# Mutants of a nanobody against a gamma-glutamylcyclotransferase family protein

The target is a gamma-glutamylcyclotransferase family protein from Tylenchina.

Target sequence: MTYERHLVFLYGTLKTGEPNHHVLNNPDTGVHELIGIGHTIEKFTLVIATQFNIPFLLNEPGKGHQITGEIYSVDEKKLAELDRLEDYPNLYKREKHSIKMINDEVLHAWIYLLPIWSEEIVQTASAPLQIYNSNGPHGRVLEKTKILEIMERENLNLFQLIKGTQEI

Starting nanobody, numbered sequentially rather than by an antibody scheme: QVQLVESGGGLVQAGGSLRLSCAASGITLSDYDMGWYRQAPGKERELVAGILSYGDLTYYADSVKGRFTISRDNAKNTVYLQMNSLKPEDTAVYYCAAIRPSGFRIAYWGQGTQVTVSS

Backbone model:
């Protein structure tokens, strides 16, 4: 019996050296293998938005940049875990897009995209990025403990802040 | 199905201690940021303590700093809240929550456990 593998393109906090990479590496939630580094053939708008250092890949094909990221092969268990952690399909959608690898090979990989976004995203968005690095001088709150404190103090609903609609 | 099951609540005298446990099934806790929330009668639910999925970084509300300690045991898929020097104002229902690390949205809530601190 052949088990299905999925290619996933990661551009944000799950990348090597980024704050949530340990989720990908967790052997209790499935199998992964780094295939390599590449960029999307299509252009997308990648921004940091809100008062927090959170990257968003907007579903605006043809605008912004070709996005640099990492391609992983994952089993169905890991894909399901990623879907759960990204709150697919409630917050993000995922679509397959072509990725040009450094060796010029073209692979088709799942990408998580923000399909609908609020005016808050538009008004707070950074300049479009080609690559996300959490440690840049973004001027946004990065420390998760501070983010939790701010969200509690200000009674923030992050889903509504990002999408402009209530979570059902 | 995902379940977070709290235990260890009860009645305790002021100055006493309790240890809350939150055992998870259906998810792997090490992928989530974890939080303890509480809700006193007539008040909104508040975050009391948090522990990040990355490292041992913790958060405590000012009202509990130095008295409460959050910890986790990944092998047991369990998170704990050690509550020392309890005060009557700590009386509340305490809830365990699993928090998505990338979006800071609560994915799952526990059922809650009552803590009552008598003077």
């Amino acid at each position: 019996m052949t088990y299905e593998r999925h290619l996933v393109f990661l551009y944000g906090t799950l990348k090597t050296g980024e704050p949530n990479h340990h989720v990908l590496n967790n052997p209790d939630t499935g199998v992964h293998e780094l295939i390599g580094i590449g960029h999307t053939i299509e252009k997308f708008t990648l921004v940091i938005a809100t008062q927090f250092n959170i990257p968003f890949l907007l579903n605006e094909p043809g605008k912004g940049h070709q996005i640099t990221g990492e391609i992983y092969s994952v089993d169905e268990k890991k894909l399901a875990e990623l879907d759960r952690l990204e709150d697919y399909p409630n917050l993000y959608k995922r679509e397959k897009h072509s990725i040009k690898m450094i060796n010029d090979e073209v692979l088709h990989a799942w990408i998580y995209l923000l399909p609908i976004w609020s005016e808050e995203i538009v008004q707070t968005a950074s300049a479009p990025l080609q690559i996300y690095n959490s440690n840049g001088p973004h001027g946004r709150v990065l420390e998760k403990t501070k983010i939790l404190e701010i969200m509690e103090r200000e009674n923030l609903n992050l889903f509504q802040l990002i999408k402009g609609t209530q979570e059902i | 199905q995902v379940q977070l099951v709290e235990s260890g609540g009860g009645l305790v005298q002021a100055g006493g201690s309790l240890r809350l446990s939150c055992a998870a099934s259906g998810i792997t806790l090490s992928d989530y940021d974890m939080g303890w929330y509480r809700q006193a009668p007539g008040k909104e639910r508040e975050l009391v303590a948090g522990i990040l999925s990355y490292g041992d970084l913790t958060y405590y509300a000012d009202s509990v700093k130095g008295r409460f300690t959050i910890s986790r045991d990944n092998a047991k898929n369990t998170v704990y809240l050690q509550m020392n020097s309890l005060k009557p104002e700590d009386t509340a229902v305490y809830y365990c929550a699993a928090i998505r690390p990338s979006g800071f949205r609560i994915a799952y809530w526990g059922q809650g456990t009552q803590v009552t601190v008598s003077s």

All structures and shifts in binding here are computed, and none has been checked by measurement.

## CDR3 and CDR2

The binder's S102, in CDR3, only grazes target T13, N20, I54, L85 and E86. Would S102R be worth keeping?

Prediction: No, computed binding declines sharply, and the mutant has no reliable pose. Arginine may be too long for the space around this serine. The starting design remains the running best.

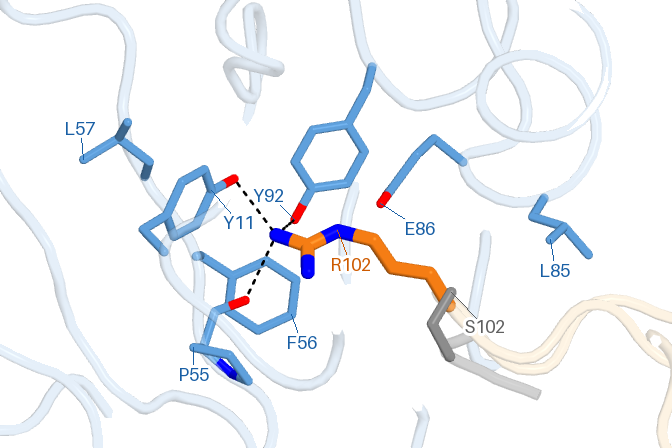
S102R near target Y11, P55, E86 and Y92, with the old side chain gray, the new one orange and target residues blue. Only one of the repeated predictions is pictured each time, with dashes for its possible hydrogen bonds; the text goes by what most predictions agree on, which may be fewer bonds.

In CDR2, S53 rests against target H22 and hydrogen-bonds to it. Is binding worse or better with S53V?

Prediction: Far worse, with no dependable placement in the model. Valine lacks a hydroxyl and adds a branch, so it probably both forfeits the bond and crowds the histidine.

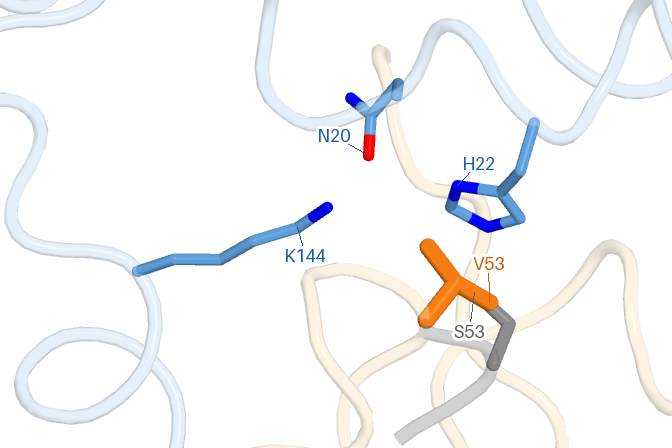
S53V beside target N20, H22 and K144.

Its CDR2 neighbor L52 lies against target K144 and T145. Hypothetically, would L52S make the nanobody worse at binding or better?

Prediction: Much worse, and the modelled pose is uncertain. Serine is probably too short and polar to replace leucine against the nonpolar parts of those helix residues.

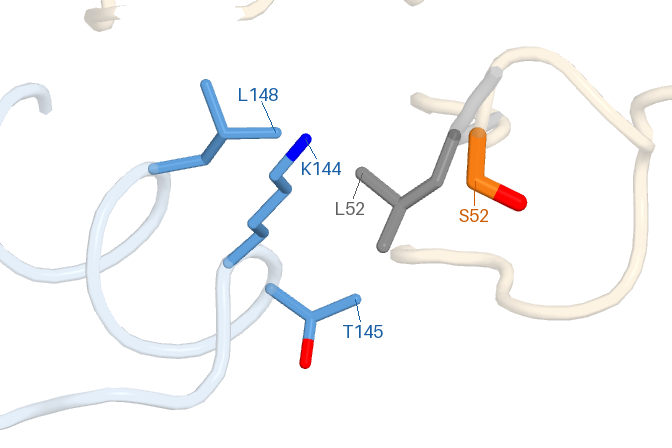
L52S overlaid on the earlier design's pose, with target K144, T145 and L148.

R105, in CDR3, forms salt bridges with target D87 and E167 and leans on target F159. Does the R105W mutant lose affinity?

Prediction: No, predicted affinity is roughly preserved. Tryptophan hydrogen-bonds to target D87 and lies against D87, L91, F159 and I162, while binder S53 loses its packing with target H22. The broader nonpolar contact may offset the missing salt bridges. The change is not carried forward.

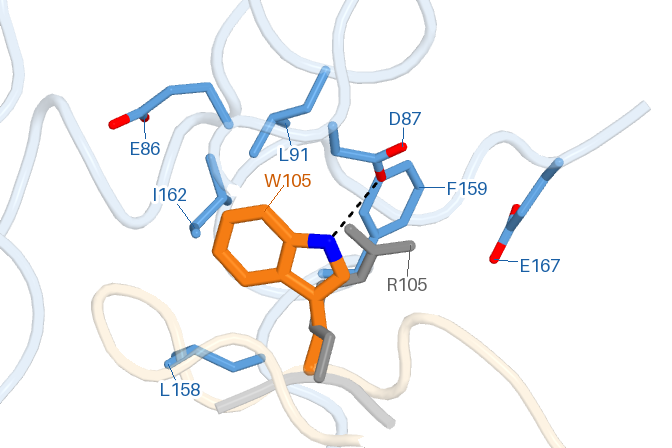
R105W among target D87, L91, F159, I162 and E167.

Binder L52 still rests on target K144 and T145. How does binding shift, if at all, with L52T?

Prediction: Computed binding shifts downward, and no convincing pose emerges. Threonine has more carbon than serine, but both seem to lack leucine's nonpolar reach.

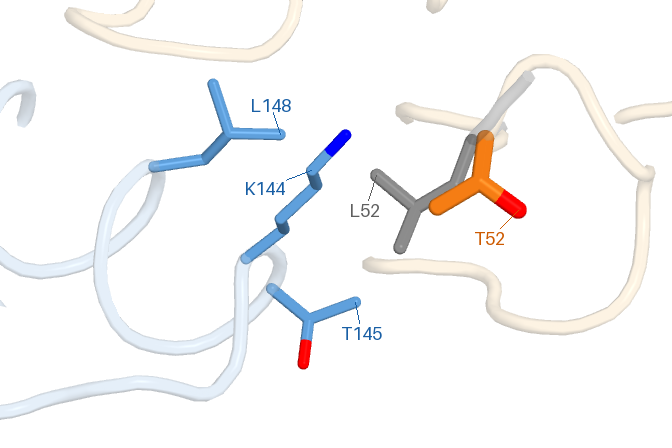
L52T overlaid on the earlier design's pose, with target K144, T145 and L148.

## CDR3 and the target's helices

The binder's F104 sits against K144, I147 and M151 on a target helix. If F104T were adopted, would it be worth keeping?

Prediction: No, expected binding falls steeply, and the nanobody cannot be placed with confidence. Threonine probably covers too little of this largely hydrophobic surface.

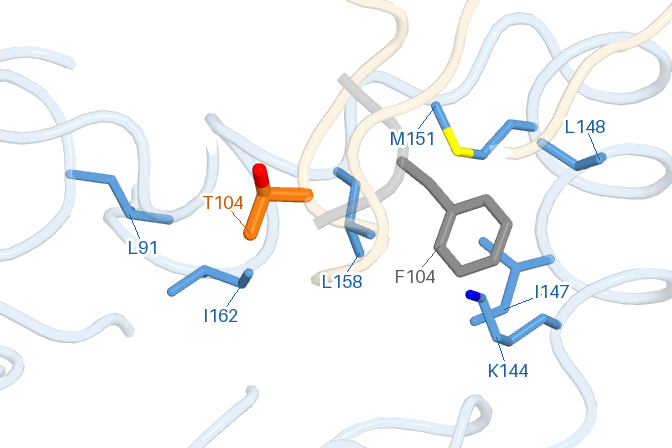
F104T facing target K144, I147, L148 and M151.

Binder R100 hydrogen-bonds to the backbone of target R84, touches target L85 and D87, and forms a salt bridge with the latter. Is binding worse or better with R100N?

Prediction: Worse in the model. Asparagine keeps the backbone bond and the L85 contact but loses target D87, which suggests that the charge pair matters. Elsewhere, binder F104 gains contact with target L158, while binder D31 and Y32 lose their packing against target N26 and L85, respectively.

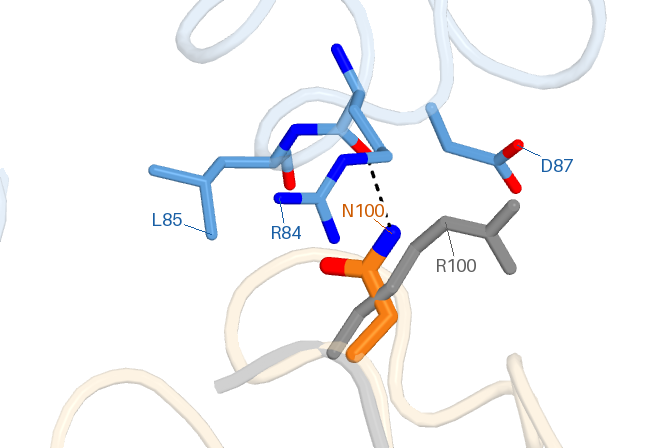
R100N beside target R84, L85 and D87.

With binder F104 lying against target K144, I147 and M151, would F104W make binding worse or better?

Prediction: Far worse, with no trustworthy computed pose. Being aromatic is apparently not enough, and the larger ring may not fit where phenylalanine does.

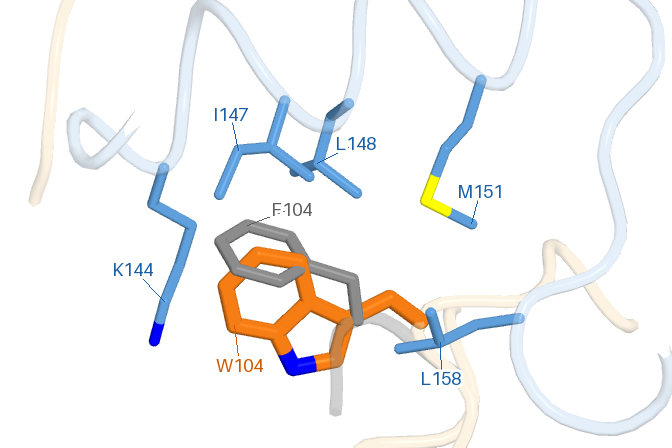
F104W with target K144, I147, M151 and L158.

F104D replaces the same ring, beside target K144, I147 and M151, with an acid. Does this mutant lose affinity?

Prediction: Yes, much of the predicted affinity is lost, and the pose is unresolved. Despite the nearby lysine, a short, charged side chain probably pays heavily for shedding water among hydrophobic residues.

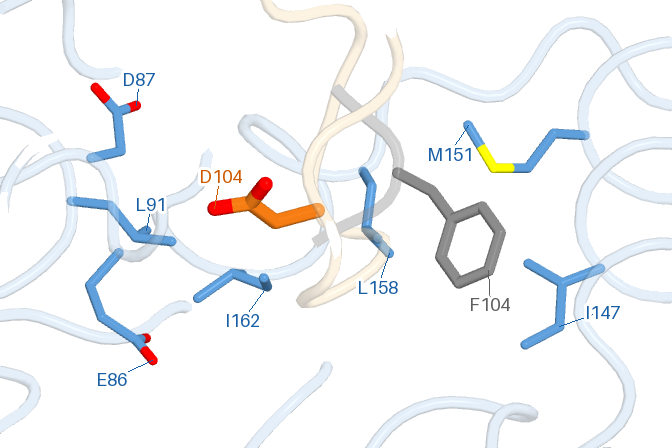
F104D with target D87, L91, I147 and M151.

## CDR1

Binder D31 touches target V23, N26 and L85, hydrogen-bonds to target N26 and T29, and lies near target E81, another acid. How does binding shift, if at all, with D31N?

Prediction: Computed binding shifts upward, and D31N becomes the running best. Asparagine retains the contacts with target V23, N26 and T29 and adds a hydrogen bond to E81. A neutral amide of similar size likely turns repulsion into attraction. The gain comes even though target K144 loses its salt bridge to binder D33 and its hydrogen bond to the backbone of binder P101.

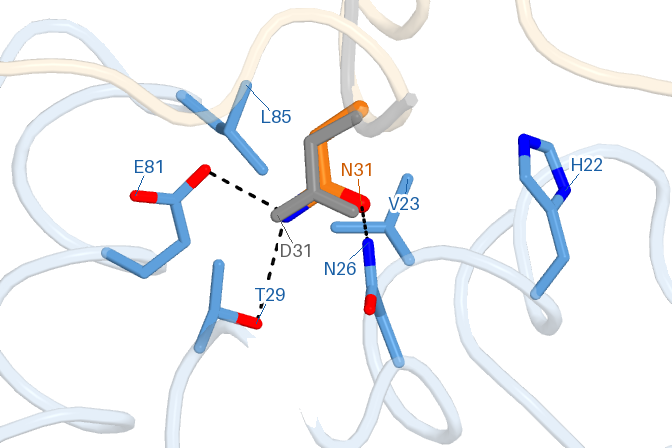
D31N among target V23, N26, T29 and E81.

In the running best, binder D33 only brushes target K144. Would adding D33K be worthwhile?

Prediction: No, modelled binding declines greatly, leaving no reliable pose. Repulsion between the new lysine and target K144 is a plausible cause.

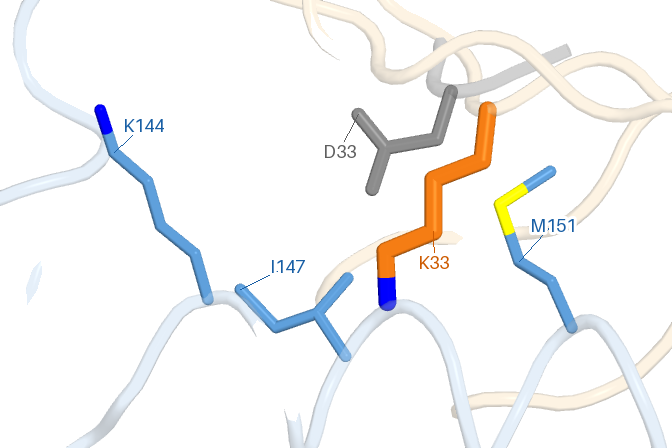
D33K near target K144, I147 and M151.

Binder N31 rests on target V23 and N26 and hydrogen-bonds to target N26, T29 and E81. Is binding worse or better with N31S?

Prediction: Worse, as computed. Serine keeps only the bond to target N26, probably being too short to span the other partners. Binder D33 regains its salt bridge with target K144, but binder E46 comes near the like-charged target E152, and binder S102 loses a hydrogen bond to the backbone of target L85.

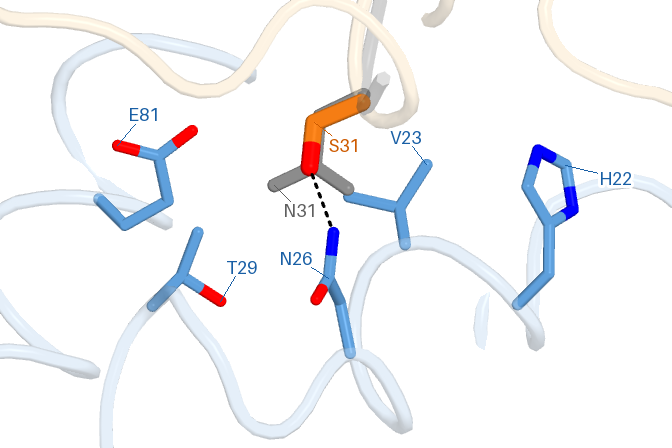
N31S among target V23, N26, T29 and E81.

Binder I27 makes only glancing contact with target R84. Hypothetically, would I27Q make binding worse or better?

Prediction: Better in the model. Glutamine lies against target R84 and hydrogen-bonds to it, while binder T28 moves its contact from target T29 to target D28. The likely advantage is that an amide can accept a hydrogen bond from arginine, which isoleucine's side chain cannot. The running best is now I27Q/D31N.

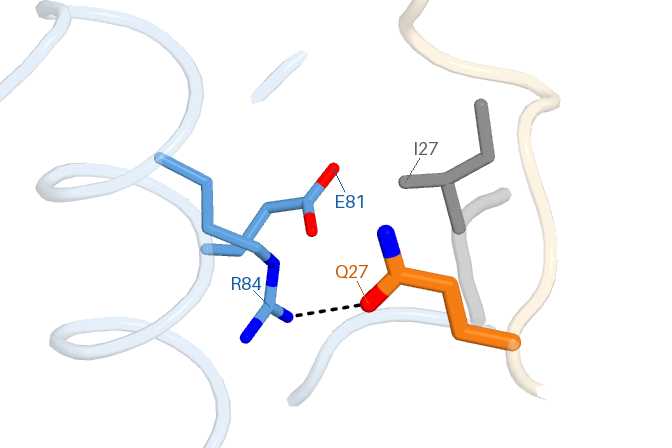
I27Q beside target E81 and R84.

## CDR3 and the edge of CDR2

In this running best, binder S102 hydrogen-bonds to the backbone of target L85. Does the S102R mutant lose affinity in this setting?

Prediction: Yes, predicted affinity drops sharply. Arginine hydrogen-bonds to target Y11, Y92 and the P55 backbone, presses against target E86 and Y92, and forms a salt bridge with E86. Binder D33 also pairs again with target K144. These added contacts do not explain the loss, though burying a bulky, charged group may cost more than they return.

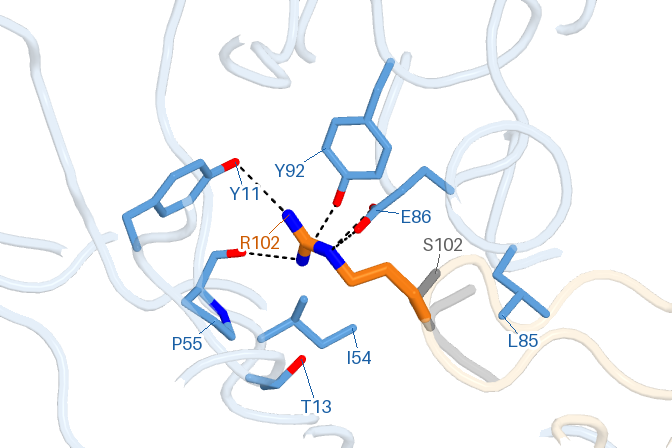
S102R among target Y11, P55, L85, E86 and Y92.

Binder R100 still bonds to the backbone of target R84, touches target L85 and pairs with target D87. How does binding shift, if at all, when R100N is added to I27Q/D31N?

Prediction: Expected binding shifts far downward. Asparagine again keeps target R84 and L85 but loses D87. This time binder F104 also leaves target K144, I147 and M151 for target L91 and Y92, which may explain the larger penalty.

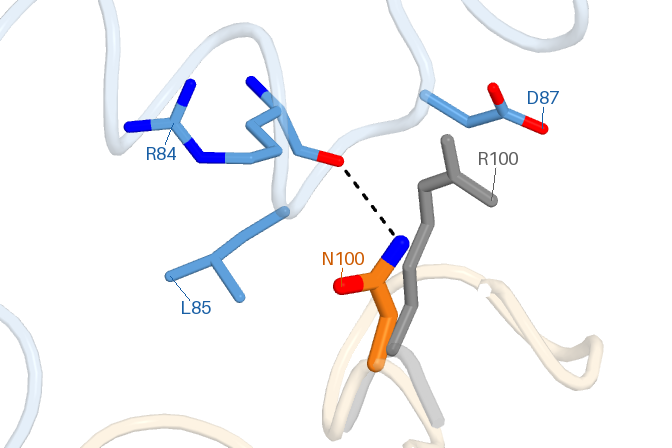
R100N with target R84, L85 and D87.

Binder R105 now has a salt bridge to target D87 and rests on target F159. Would R105H be worth keeping?

Prediction: Not especially; computed binding barely changes, and arginine stays. Histidine hydrogen-bonds to target D87 and lies against both D87 and F159. As with tryptophan, a polar bond plus packing seems sufficient here.

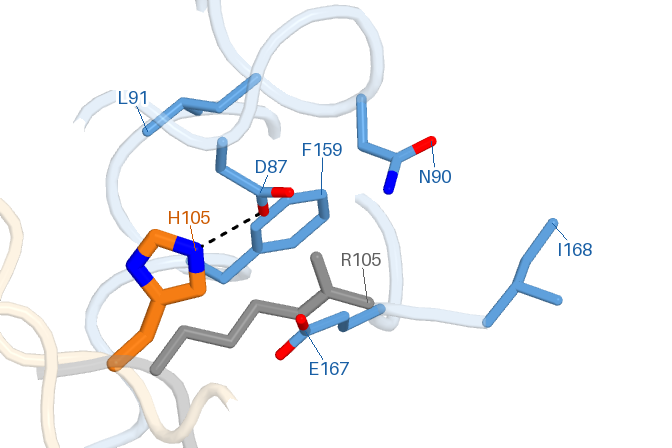
R105H near target D87, L91, F159 and E167.

In CDR2, Y59 leans against target E149. Is binding worse or better with Y59S?

Prediction: Modelled binding is worse. Serine makes no lasting contact with the target, and the backbone of binder framework residue L47 loses its hydrogen bond to target E152, although binder D33 regains target K144. The tyrosine ring may help hold this edge of the interface in place.

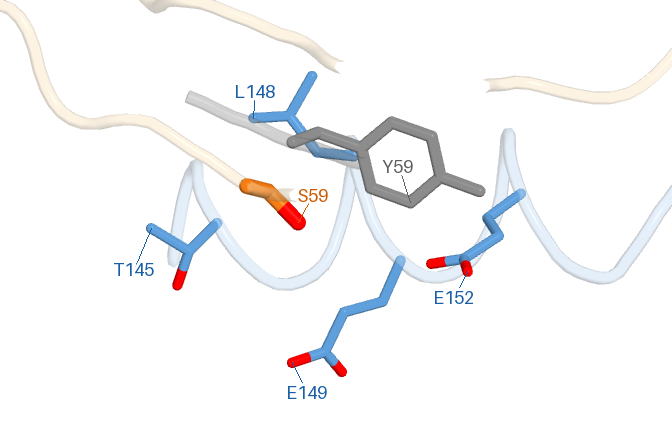
Y59S facing target T145, L148, E149 and E152.

Binder S102 has its hydrogen bond to the backbone of target L85. Would S102G make the nanobody worse at binding or better?

Prediction: Much worse, with no well-defined pose in the model. Glycine removes the hydroxyl and may loosen the loop. Taken with the arginine mutants, this suggests a site suited to a small polar side chain.

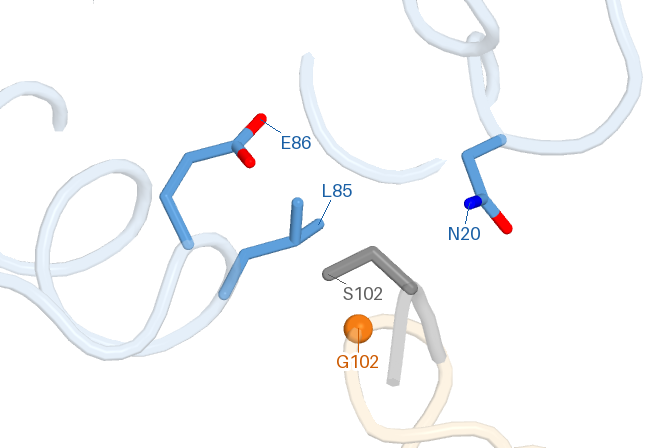
S102G near target N20, L85 and E86.

## The whole interface

The best design overall is I27Q/D31N. It is predicted to bind far better than the starting nanobody, with moderate confidence in the modelled interface.

Final sequence: QVQLVESGGGLVQAGGSLRLSCAASGQTLSNYDMGWYRQAPGKERELVAGILSYGDLTYYADSVKGRFTISRDNAKNTVYLQMNSLKPEDTAVYYCAAIRPSGFRIAYWGQGTQVTVSS

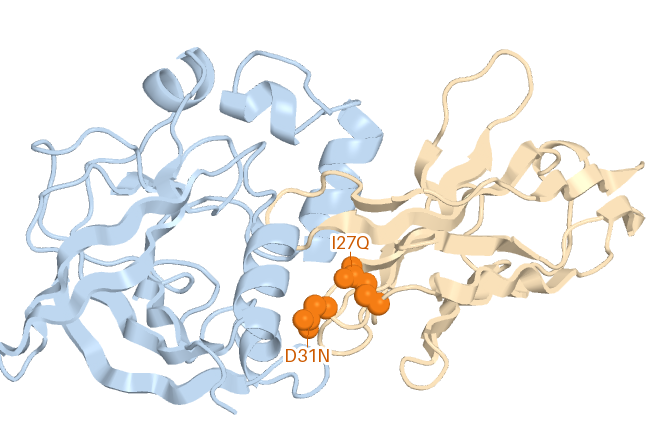
The final complex, with the target pale blue, the binder pale orange and the side chains changed by I27Q/D31N as orange spheres.

In CDR1, the predictions favor neutral amides: binder Q27 for target R84, and binder N31 for target N26, T29 and E81. At position 31, an acid or the shorter serine fares worse.

Along the target's helical surface from K144 to E152, they favor the packing of binder L52, Y59 and F104. Small polar replacements fare worse at all three positions, and at 104 the larger tryptophan does too.

Around target R84 to D87, they favor a long, positive side chain at binder position 100 and a small hydrogen-bonding one at 102. Binder position 105 is more tolerant, accepting arginine, histidine or tryptophan, each of which bonds to target D87 and touches target F159.

The predictions also favor keeping the hydroxyl of binder S53 for target H22, avoiding lysine at binder position 33 near target K144, and avoiding both glycine and arginine at binder position 102, however rich the arginine's contacts look.